# Design review: a nanobody against a Thalassospira thiamine phosphate synthase/TenI protein

The starting design was a 112-residue nanobody (VHH), modelled against a thiamine phosphate synthase/TenI domain-containing protein from Thalassospira. The target sequence may cover just one domain.

Target: MEPKLAKLAWQLNLRNAPNHRLSPVMVMSDDKRLPDPAPALQKLPLGSSLVFRHYHAPDRDKQALALRRLCHKLGHLFFVAADMTLALRLKADGLHMPGYTRKTGKTLLECAKKHHLLVSAAIHDMAQLRHMIAMQNRIDAAIISPVFATQSHPGAPHLSAKDFGRMAQLAARNQIGVYAMGGIDFAHLQRLDQKPICGIAGIGFAT

Starting design: EVQLVESGGGLVQAGGSLRLSCVASGIILSILILAWYRQPPGNERDWVATIALDLTKYADSVKGRFTVSRDNAKNTLYLQMNSLEPEDTATYYCWDRRRNIWGQGTLVTVSS

Modelled complex:
Amino acid sequence: MEPKLAKLAWQLNLRNAPNHRLSPVMVMSDDKRLPDPAPALQKLPLGSSLVFRHYHAPDRDKQALALRRLCHKLGHLFFVAADMTLALRLKADGLHMPGYTRKTGKTLLECAKKHHLLVSAAIHDMAQLRHMIAMQNRIDAAIISPVFATQSHPGAPHLSAKDFGRMAQLAARNQIGVYAMGGIDFAHLQRLDQKPICGIAGIGFAT
Amino acid sequence: EVQLVESGGGLVQAGGSLRLSCVASGIILSILILAWYRQPPGNERDWVATIALDLTKYADSVKGRFTVSRDNAKNTLYLQMNSLEPEDTATYYCWDRRRNIWGQGTLVTVSS
Repeated sequence: MEPKLAKLAWQLNLRNAPNHRLSPVMVMSDDKRLPDPAPALQKLPLGSSLVFRHYHAPDRDKQALALRRLCHKLGHLFFVAADMTLALRLKADGLHMPGYTRKTGKTLLECAKKHHLLVSAAIHDMAQLRHMIAMQNRIDAAIISPVFATQSHPGAPHLSAKDFGRMAQLAARNQIGVYAMGGIDFAHLQRLDQKPICGIAGIGFAT
Repeated sequence: EVQLVESGGGLVQAGGSLRLSCVASGIILSILILAWYRQPPGNERDWVATIALDLTKYADSVKGRFTVSRDNAKNTLYLQMNSLEPEDTATYYCWDRRRNIWGQGTLVTVSS
């Protein structure tokens, strides 16, 4: 990761979330683009997190344990996507709620908060954000995507700056940390500097 | 195993100064994200300041009076507290933000 990007992410984090455990950088694992995040974790800047999303590996739980141990050794936070049982067994720092868990999300969020896990959720539009805000339990972080065009989906729609800004302000008013994901680099993050962002998320930071 | 040990607390008159120390062991200080918190008697812990990389952020109530610094050679984080007020009376804690590890605390009492 470029040092200027990491520093700007930290500046936003300290401005907007100075008293919270939320990291300024979240790396999302991916079966194809980041199948083994372990070498990348050693190169990540101070104050990073890994969201483990490997759903199909035959040794998935063994890999997750090794990654959690490496994250904690390096001072990174470790989140597990969707799988509450695994998150608890591994003593993860948090649970990530991808979009496909929306129907079971109330139960996951209740359990995660009972066990003092940080909770992040994938958010793609205002309706999804309002749904999460209306829940009895508060998520800790909204990972809002896509904010900019990405190389993985050229020409696909992304949020306007105004729509992202409105979502970020609403989330922040409800004490939800805001992560920008999708096409984030230093120049793009500078364009978001005035928004209440506590961090950035992506896969490409690890490459 | 990471451990944090605070020291330097004591009794001080209003308007005075005090420097708190947080010594880290089991890890090199330069890779820690550290914060100071304080807990006034009978109250919840309040955030005071955070240091990450070369960046610092202060609570409004201490801005201009308190300064956070590091001494990497001594593996120590400092909180320099100036112009102390009776409202600054609290147990002061050092916190490793990423690992959620707290020190035992050091008591500061500011008399009027």

Numbering runs sequentially along each chain, without an antibody scheme. All structures and binding changes here were computed, and none was measured.

The binder's CDR2 lay along a target helix, with T50, A52, L53, L55 and K57 covering the target's W10, Q11 and L14, and D54 forming a salt bridge to its K7. CDR1's I31 and I33 rested on the target's L46. In CDR3, R97 hydrogen-bonded to the target's N13 and the loop backbone at A17, H20 and L22, while R98 bonded to its R21 and G75.

Each step mutated the parent sequence, meaning the best design up to that point.

## 1. I33V and L55W

With I33V and L55W, predicted binding fell sharply. The model could not place the variant reliably. In the parent, CDR1's I33 had packed on the target's W10 and L46, and CDR2's L55 on its W10, Q11 and L14. One mutation shortened a side chain beside W10 and the other enlarged one, so either could have disturbed the fit.

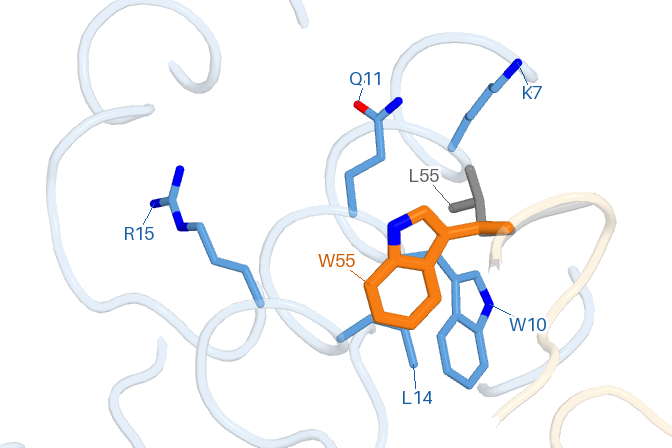
L55W near target K7, W10, Q11, L14 and R15, with the variant laid onto the earlier pose (old side chain gray, new one orange, target residues blue). These views use one predicted model apiece and draw its polar contacts as dashes; only those that persist from model to model count as bonds in the text.

## 2. R97K and R99N

The R97K, R99N variant was dropped, with weaker predicted binding. The binder's K97 still bonded to the target backbone at H20 and L22 and rested against R21, but lost N13 and A17. Lysine keeps arginine's charge without its broad array of hydrogen-bond donors, a plausible cause. Binder position 99 also gave up its faint contact with the target's H72 and G75.

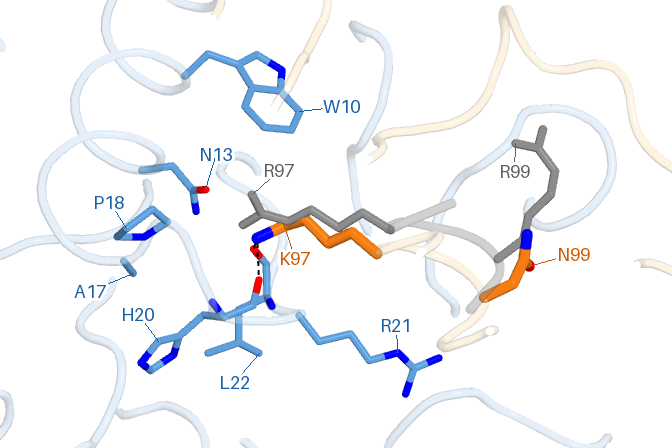
R97K and R99N, shown with target W10, N13, A17, P18, H20, R21 and L22.

## 3. L32V and N100D

For L32V with N100D, the binding prediction was far below the parent's. No dependable pose emerged. CDR1's L32 had only grazed the target's L46, while CDR3's N100 had packed on its R21. An aspartate beside an arginine looks attractive on paper, and the parent's contacts did not explain the loss.

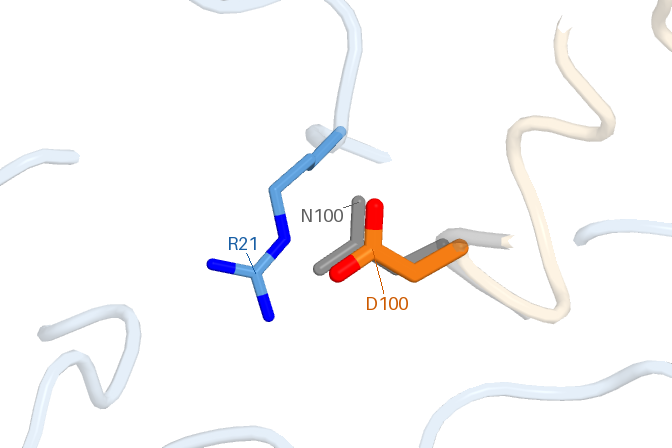
N100D beside target R21.

## 4. L55Y and R97K

The call for L55Y and R97K was a large drop in predicted binding. The binder's placement became uncertain. Its L55 had covered the target helix and its R97 had bonded to the adjoining loop, so both regions changed together. Lysine had been compatible with a pose in step 2, suggesting that the bulkier, more polar tyrosine added to the trouble.

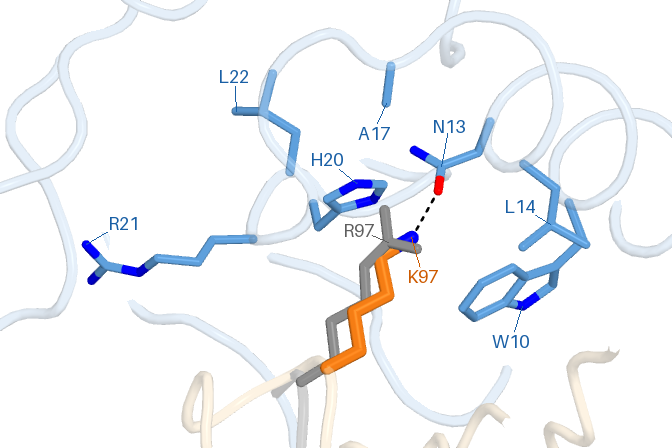
R97K among target W10, N13, L14, A17, H20, R21 and L22.

## 5. L53V and L55N

The L53V, L55N variant was expected to bind much more weakly and was discarded. It had no trustworthy pose. Both CDR2 leucines had packed on the target's W10, with L53 also reaching its L46. A shorter valine and a polar asparagine probably left this hydrophobic surface poorly covered.

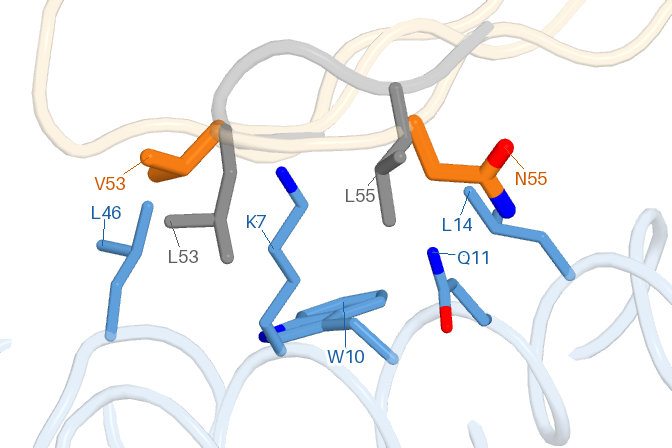
L55N and L53V near target K7, W10, Q11, L14 and L46, with the variant laid onto the earlier pose.

## 6. I31T and R99I

I31T with R99I weakened predicted binding relative to the parent. Where the binder's I31 had packed on the target's L46, the smaller, more polar threonine only brushed it, and I99 stayed peripheral near the target's H72. The binder's R98 and N100 also lost contacts with the target's R21, although R97 gained one. The cost may have been spread across both loops.

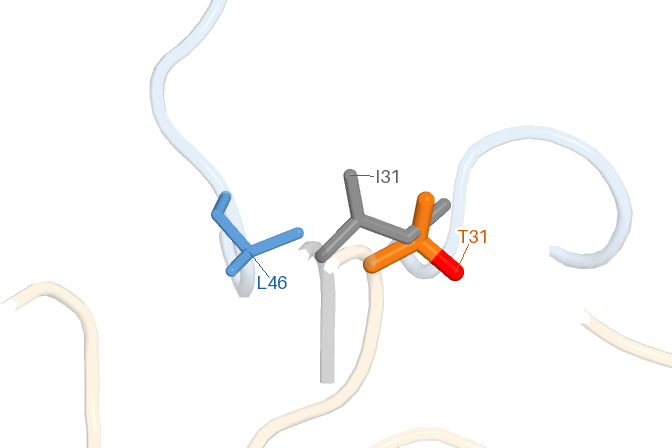
I31T beside target L46.

## 7. R97L and N100P

For R97L and N100P, the model called binding down. The binder's L97 packed on the target's H20, but a leucine side chain could make none of arginine's hydrogen bonds. P100 lost contact with the target's R21, and the binder's R98 lost its backbone bond there. A new bond from the binder's K57 to the target's L14 backbone apparently did not compensate.

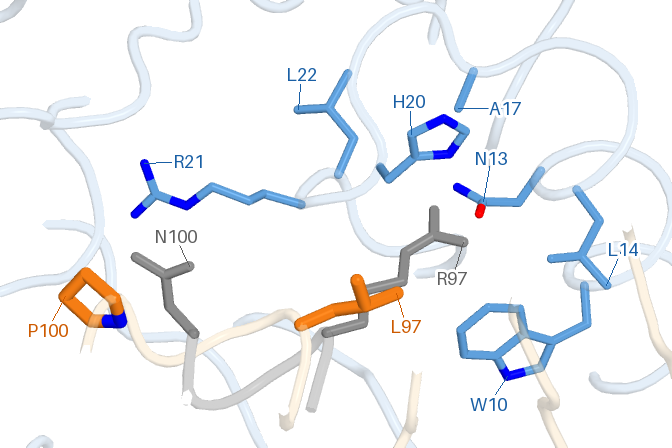
R97L and N100P, shown with target W10, N13, L14, A17, H20, R21 and L22.

## 8. L53V and D54Q

The L53V, D54Q variant was set aside after a steep fall in predicted binding. The model settled on no clear pose. Neutral glutamine could not reproduce the salt bridge from the binder's D54 to the target's K7, and valine offered less reach toward its W10 and L46. L53V had also appeared in step 5, but never alone, so its share remained unknown.

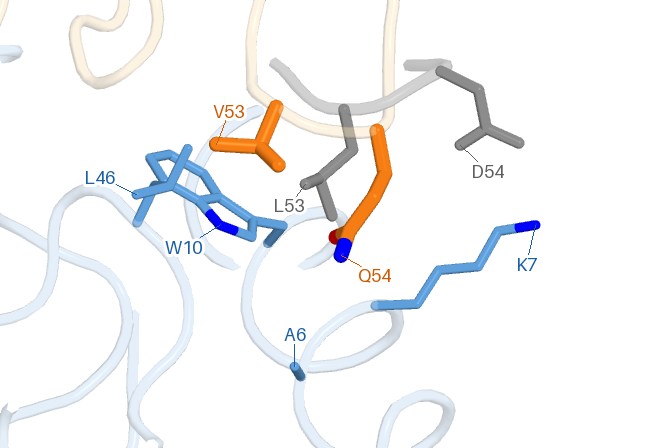
L53V and D54Q near target A6, K7, W10 and L46.

## 9. I33R and R97Y

With I33R and R97Y, computed binding was much weaker than the parent's. The pose was again unreliable. Arginine at binder position 33 put a charge where isoleucine had covered the target's W10 and L46, while tyrosine at 97 offered far fewer donors to the target loop. Either mismatch could have been costly.

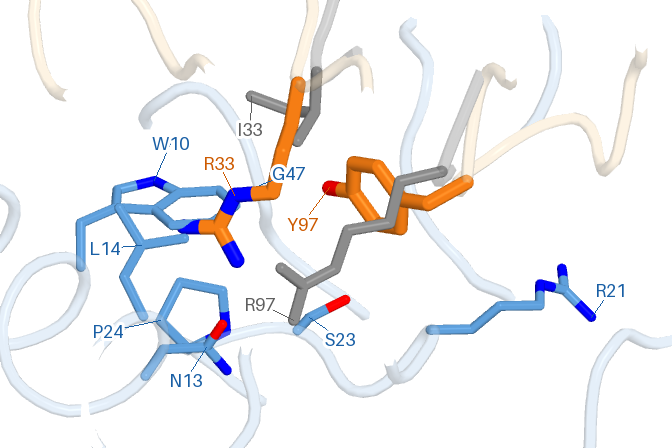
R97Y and I33R near target W10, N13, L14, R21, S23, P24 and G47, with the variant laid onto the earlier pose.

## 10. T50V and R98K

The prediction for T50V and R98K was a large loss of binding. No credible placement was found. The binder's T50 had touched the target's L14, and its R98 had lain across L46, G47 and G75, bonding to the G75 backbone. Both mutations were conservative, and those contacts did not account for so large an effect.

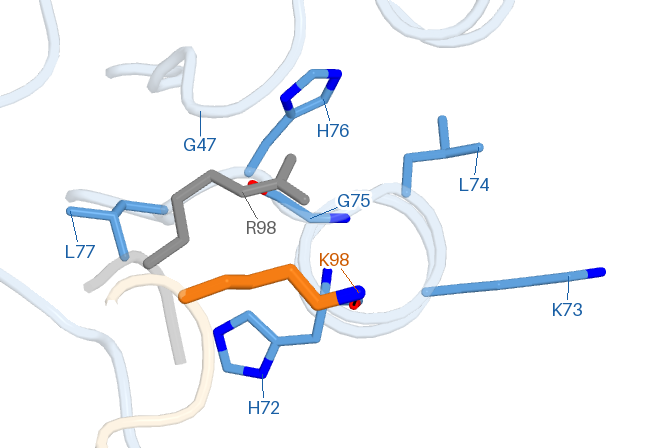
R98K near target G47, H72, K73, L74, G75, H76 and L77.

## 11. L55W and K57F

The L55W, K57F variant was predicted to bind better and became the parent. The pose shifted. The binder's W55 moved along the target helix to P3, A6, K7 and W10. F57, replacing a lysine that had packed only on the target's L14, covered K7, W10, Q11 and L14. The broad rings probably suited this exposed helix face.

Framework Y37 gained a hydrogen bond to the target's H20, and framework W47 moved from its P18 to L14. The binder's L53 left the target's W10, and R97 lost its N13 bond. L55W had also featured in step 1, so its companion mutation evidently mattered.

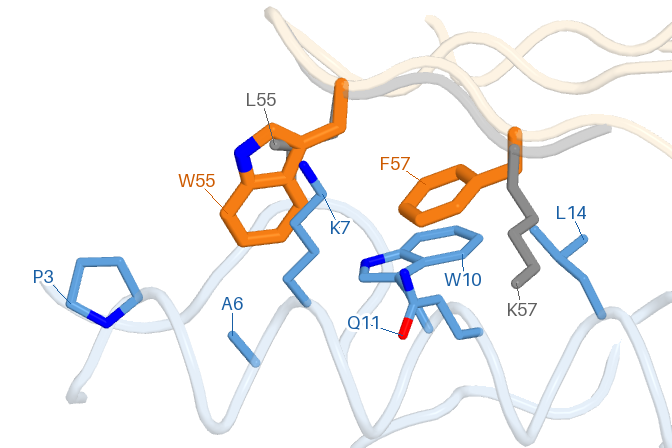
L55W and K57F with target P3, A6, K7, W10, Q11 and L14, with the old binder laid onto the new pose.

## 12. A52P and F57K

A52P with F57K left predicted binding about level, and the parent stayed. The binder's P52 packed on the target's W10 as alanine had, while K57 covered only L14. The pose shifted again, losing the new Y37 and W47 contacts, but the binder's I31 reached the target's L74 and G75, and R97 recovered N13. These trades may have cancelled out. F57 was not indispensable in this setting.

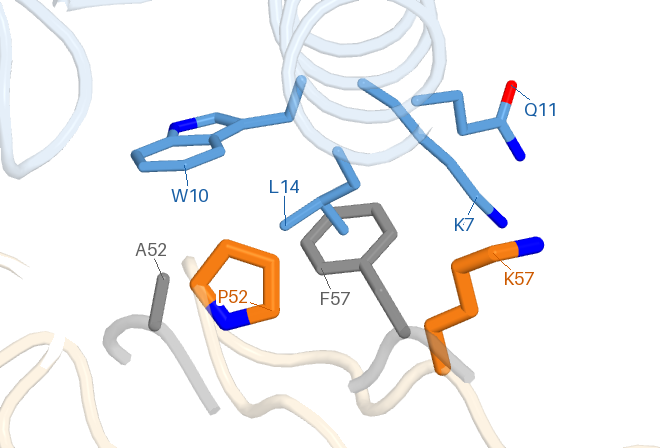
F57K and A52P near target K7, W10, Q11 and L14.

## 13. R98Q and N100G

For R98Q and N100G, predicted binding went up, and both were carried forward. In this parent, the binder's R98 only skimmed the target. Q98 bonded to the target's G75 backbone and, through its own backbone, to R21. G100 largely withdrew from R21, while the binder's R97 bonded again to the target's N13 and H20 backbone. A shorter, neutral donor and a flexible glycine may together have let CDR3 settle.

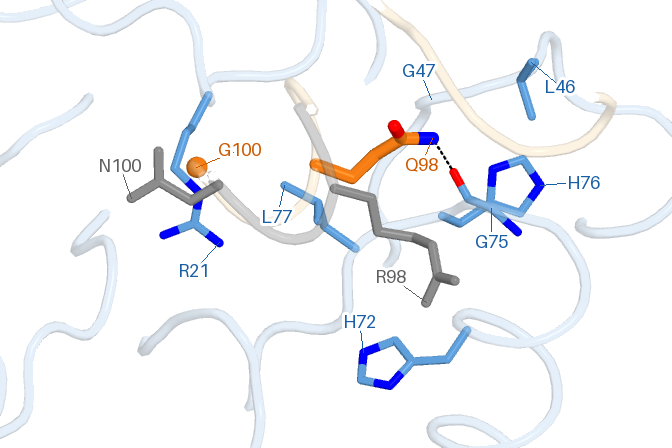
R98Q and N100G near target R21, L46, G47, H72, G75, H76 and L77.

## 14. I31F and W55L

The I31F, W55L variant was rejected, with far weaker predicted binding. The binder's W55 had packed on the target's A6, K7 and W10, whereas leucine held only K7. F31, like the isoleucine before it, just brushed the target around L46 and G75. Lost helix coverage was the likelier cause, though the mutations were not separated.

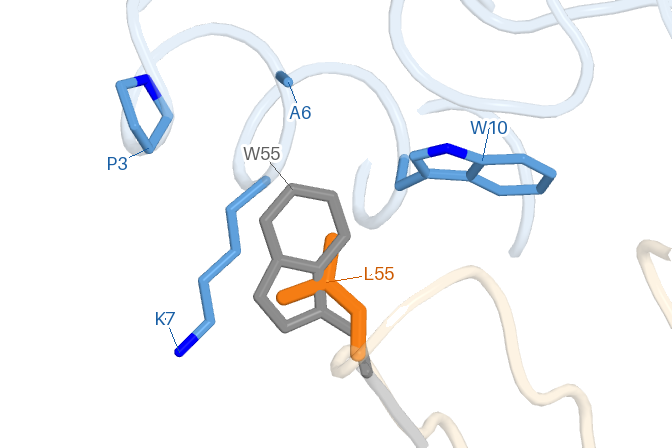
W55L near target P3, A6, K7 and W10.

## 15. S30I and R97Y

S30I with R97Y lowered computed binding relative to the parent. The binder's Y97 kept arginine's packing on the target's W10 and H20 and its bond to the L22 backbone, but lost the bonds to N13 and H20. The binder's Q98 also lost its bond to the target's R21. Position 30 merely gave up a light touch on the target's L46, so the thinner CDR3 network probably mattered more.

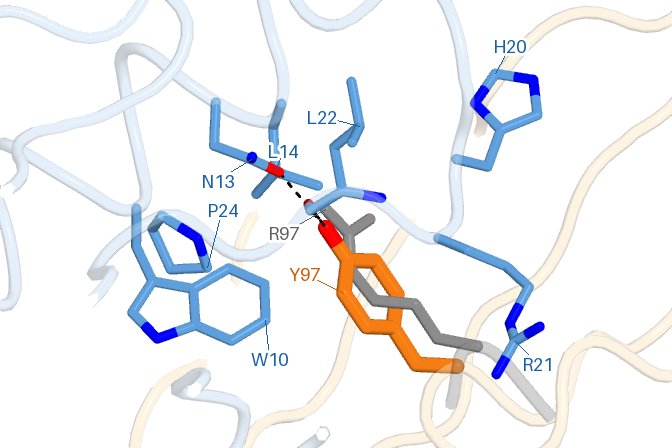
R97Y among target W10, N13, L14, H20, R21, L22 and P24.

## 16. I31L and R97Y

The call for I31L and R97Y was a severe drop in predicted binding. This time the binder's Y97 made no hydrogen bonds and only grazed the target's W10, L14, H20 and R21, and Q98 again lost its R21 bond. L31 remained marginal near the target's L46. The contrast with step 15 suggested that CDR1 influenced how CDR3 sat.

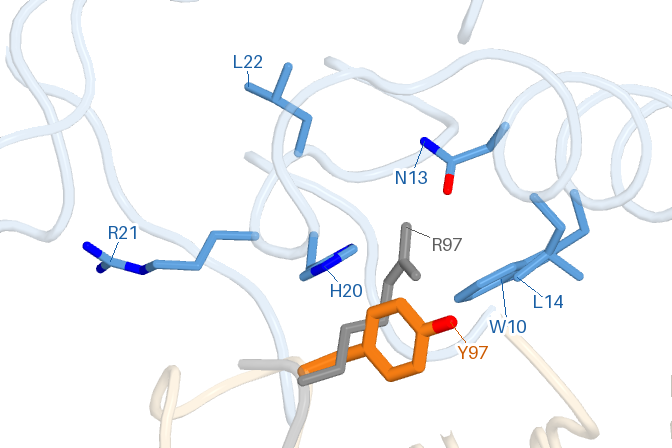
R97Y near target W10, N13, L14, H20, R21 and L22.

## 17. L32R and L53G

The L32R, L53G variant was kept, with stronger predicted binding. Both binder positions only brushed the target's L46 before and after, and the binder's T50 lost its packing on the target's L14. The contacts did not explain the gain. Position 53 had left the target's W10 in step 11, which may be why it could now do without a side chain.

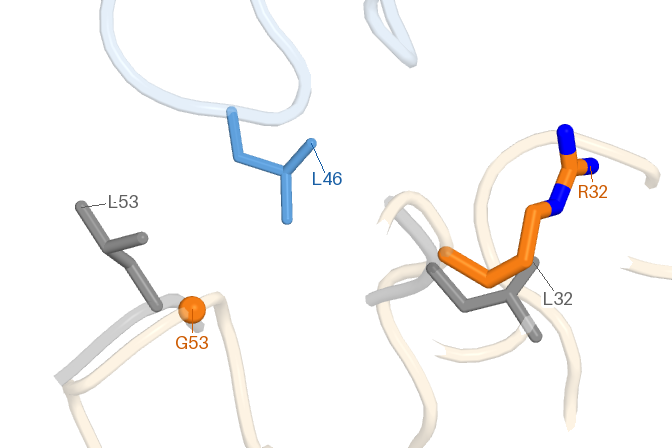
L53G and L32R near target L46.

## The resulting design

The best design came from step 17 and carried L32R, L53G, L55W, K57F, R98Q and N100G. It was predicted to bind far better than the start, with a confidently modelled interface.

Final design: EVQLVESGGGLVQAGGSLRLSCVASGIILSIRILAWYRQPPGNERDWVATIAGDWTFYADSVKGRFTVSRDNAKNTLYLQMNSLEPEDTATYYCWDRQRGIWGQGTLVTVSS

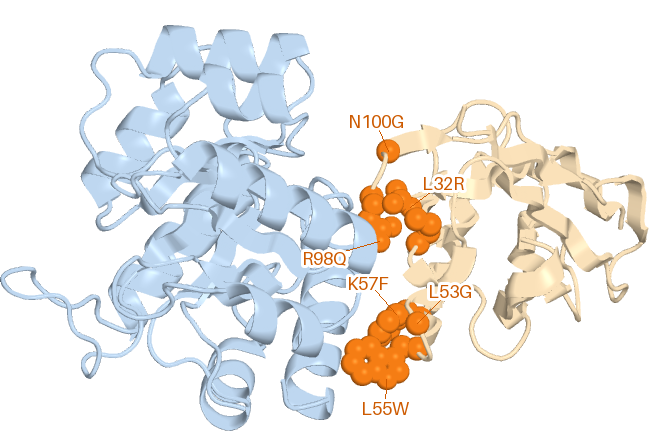
The whole final complex, with the target pale blue, the binder pale orange and side chains that differ from the start as orange spheres.

## What this target wants from a binder

Every mutation was tested in a pair, so preferences at single positions are inferences.

On the target helix from P3 to L14, the predictions favored broad hydrophobic cover centered on W10. Binder W55 and F57 supplied it, supported by A52 and by I33, which also reached the target's L46. Lysine at 57 was tolerated alongside P52.

At the target's N13 and H20–L22 loop, they favored multiple hydrogen-bond donors, supplied by binder R97. Binder Y37, W47 and W95 surrounded the target's H20, and Q98, introduced with G100, linked its R21 and G75. Binder positions 32 and 53 ended at the margin and accepted arginine and glycine.

The predictions argued against replacing binder R97, since every variant with lysine, leucine or tyrosine there fared worse. They also disfavored variants that changed I31, shortened or charged I33, or returned W55 to leucine. Small or polar replacements are best avoided wherever a binder side chain still packs on the target's W10.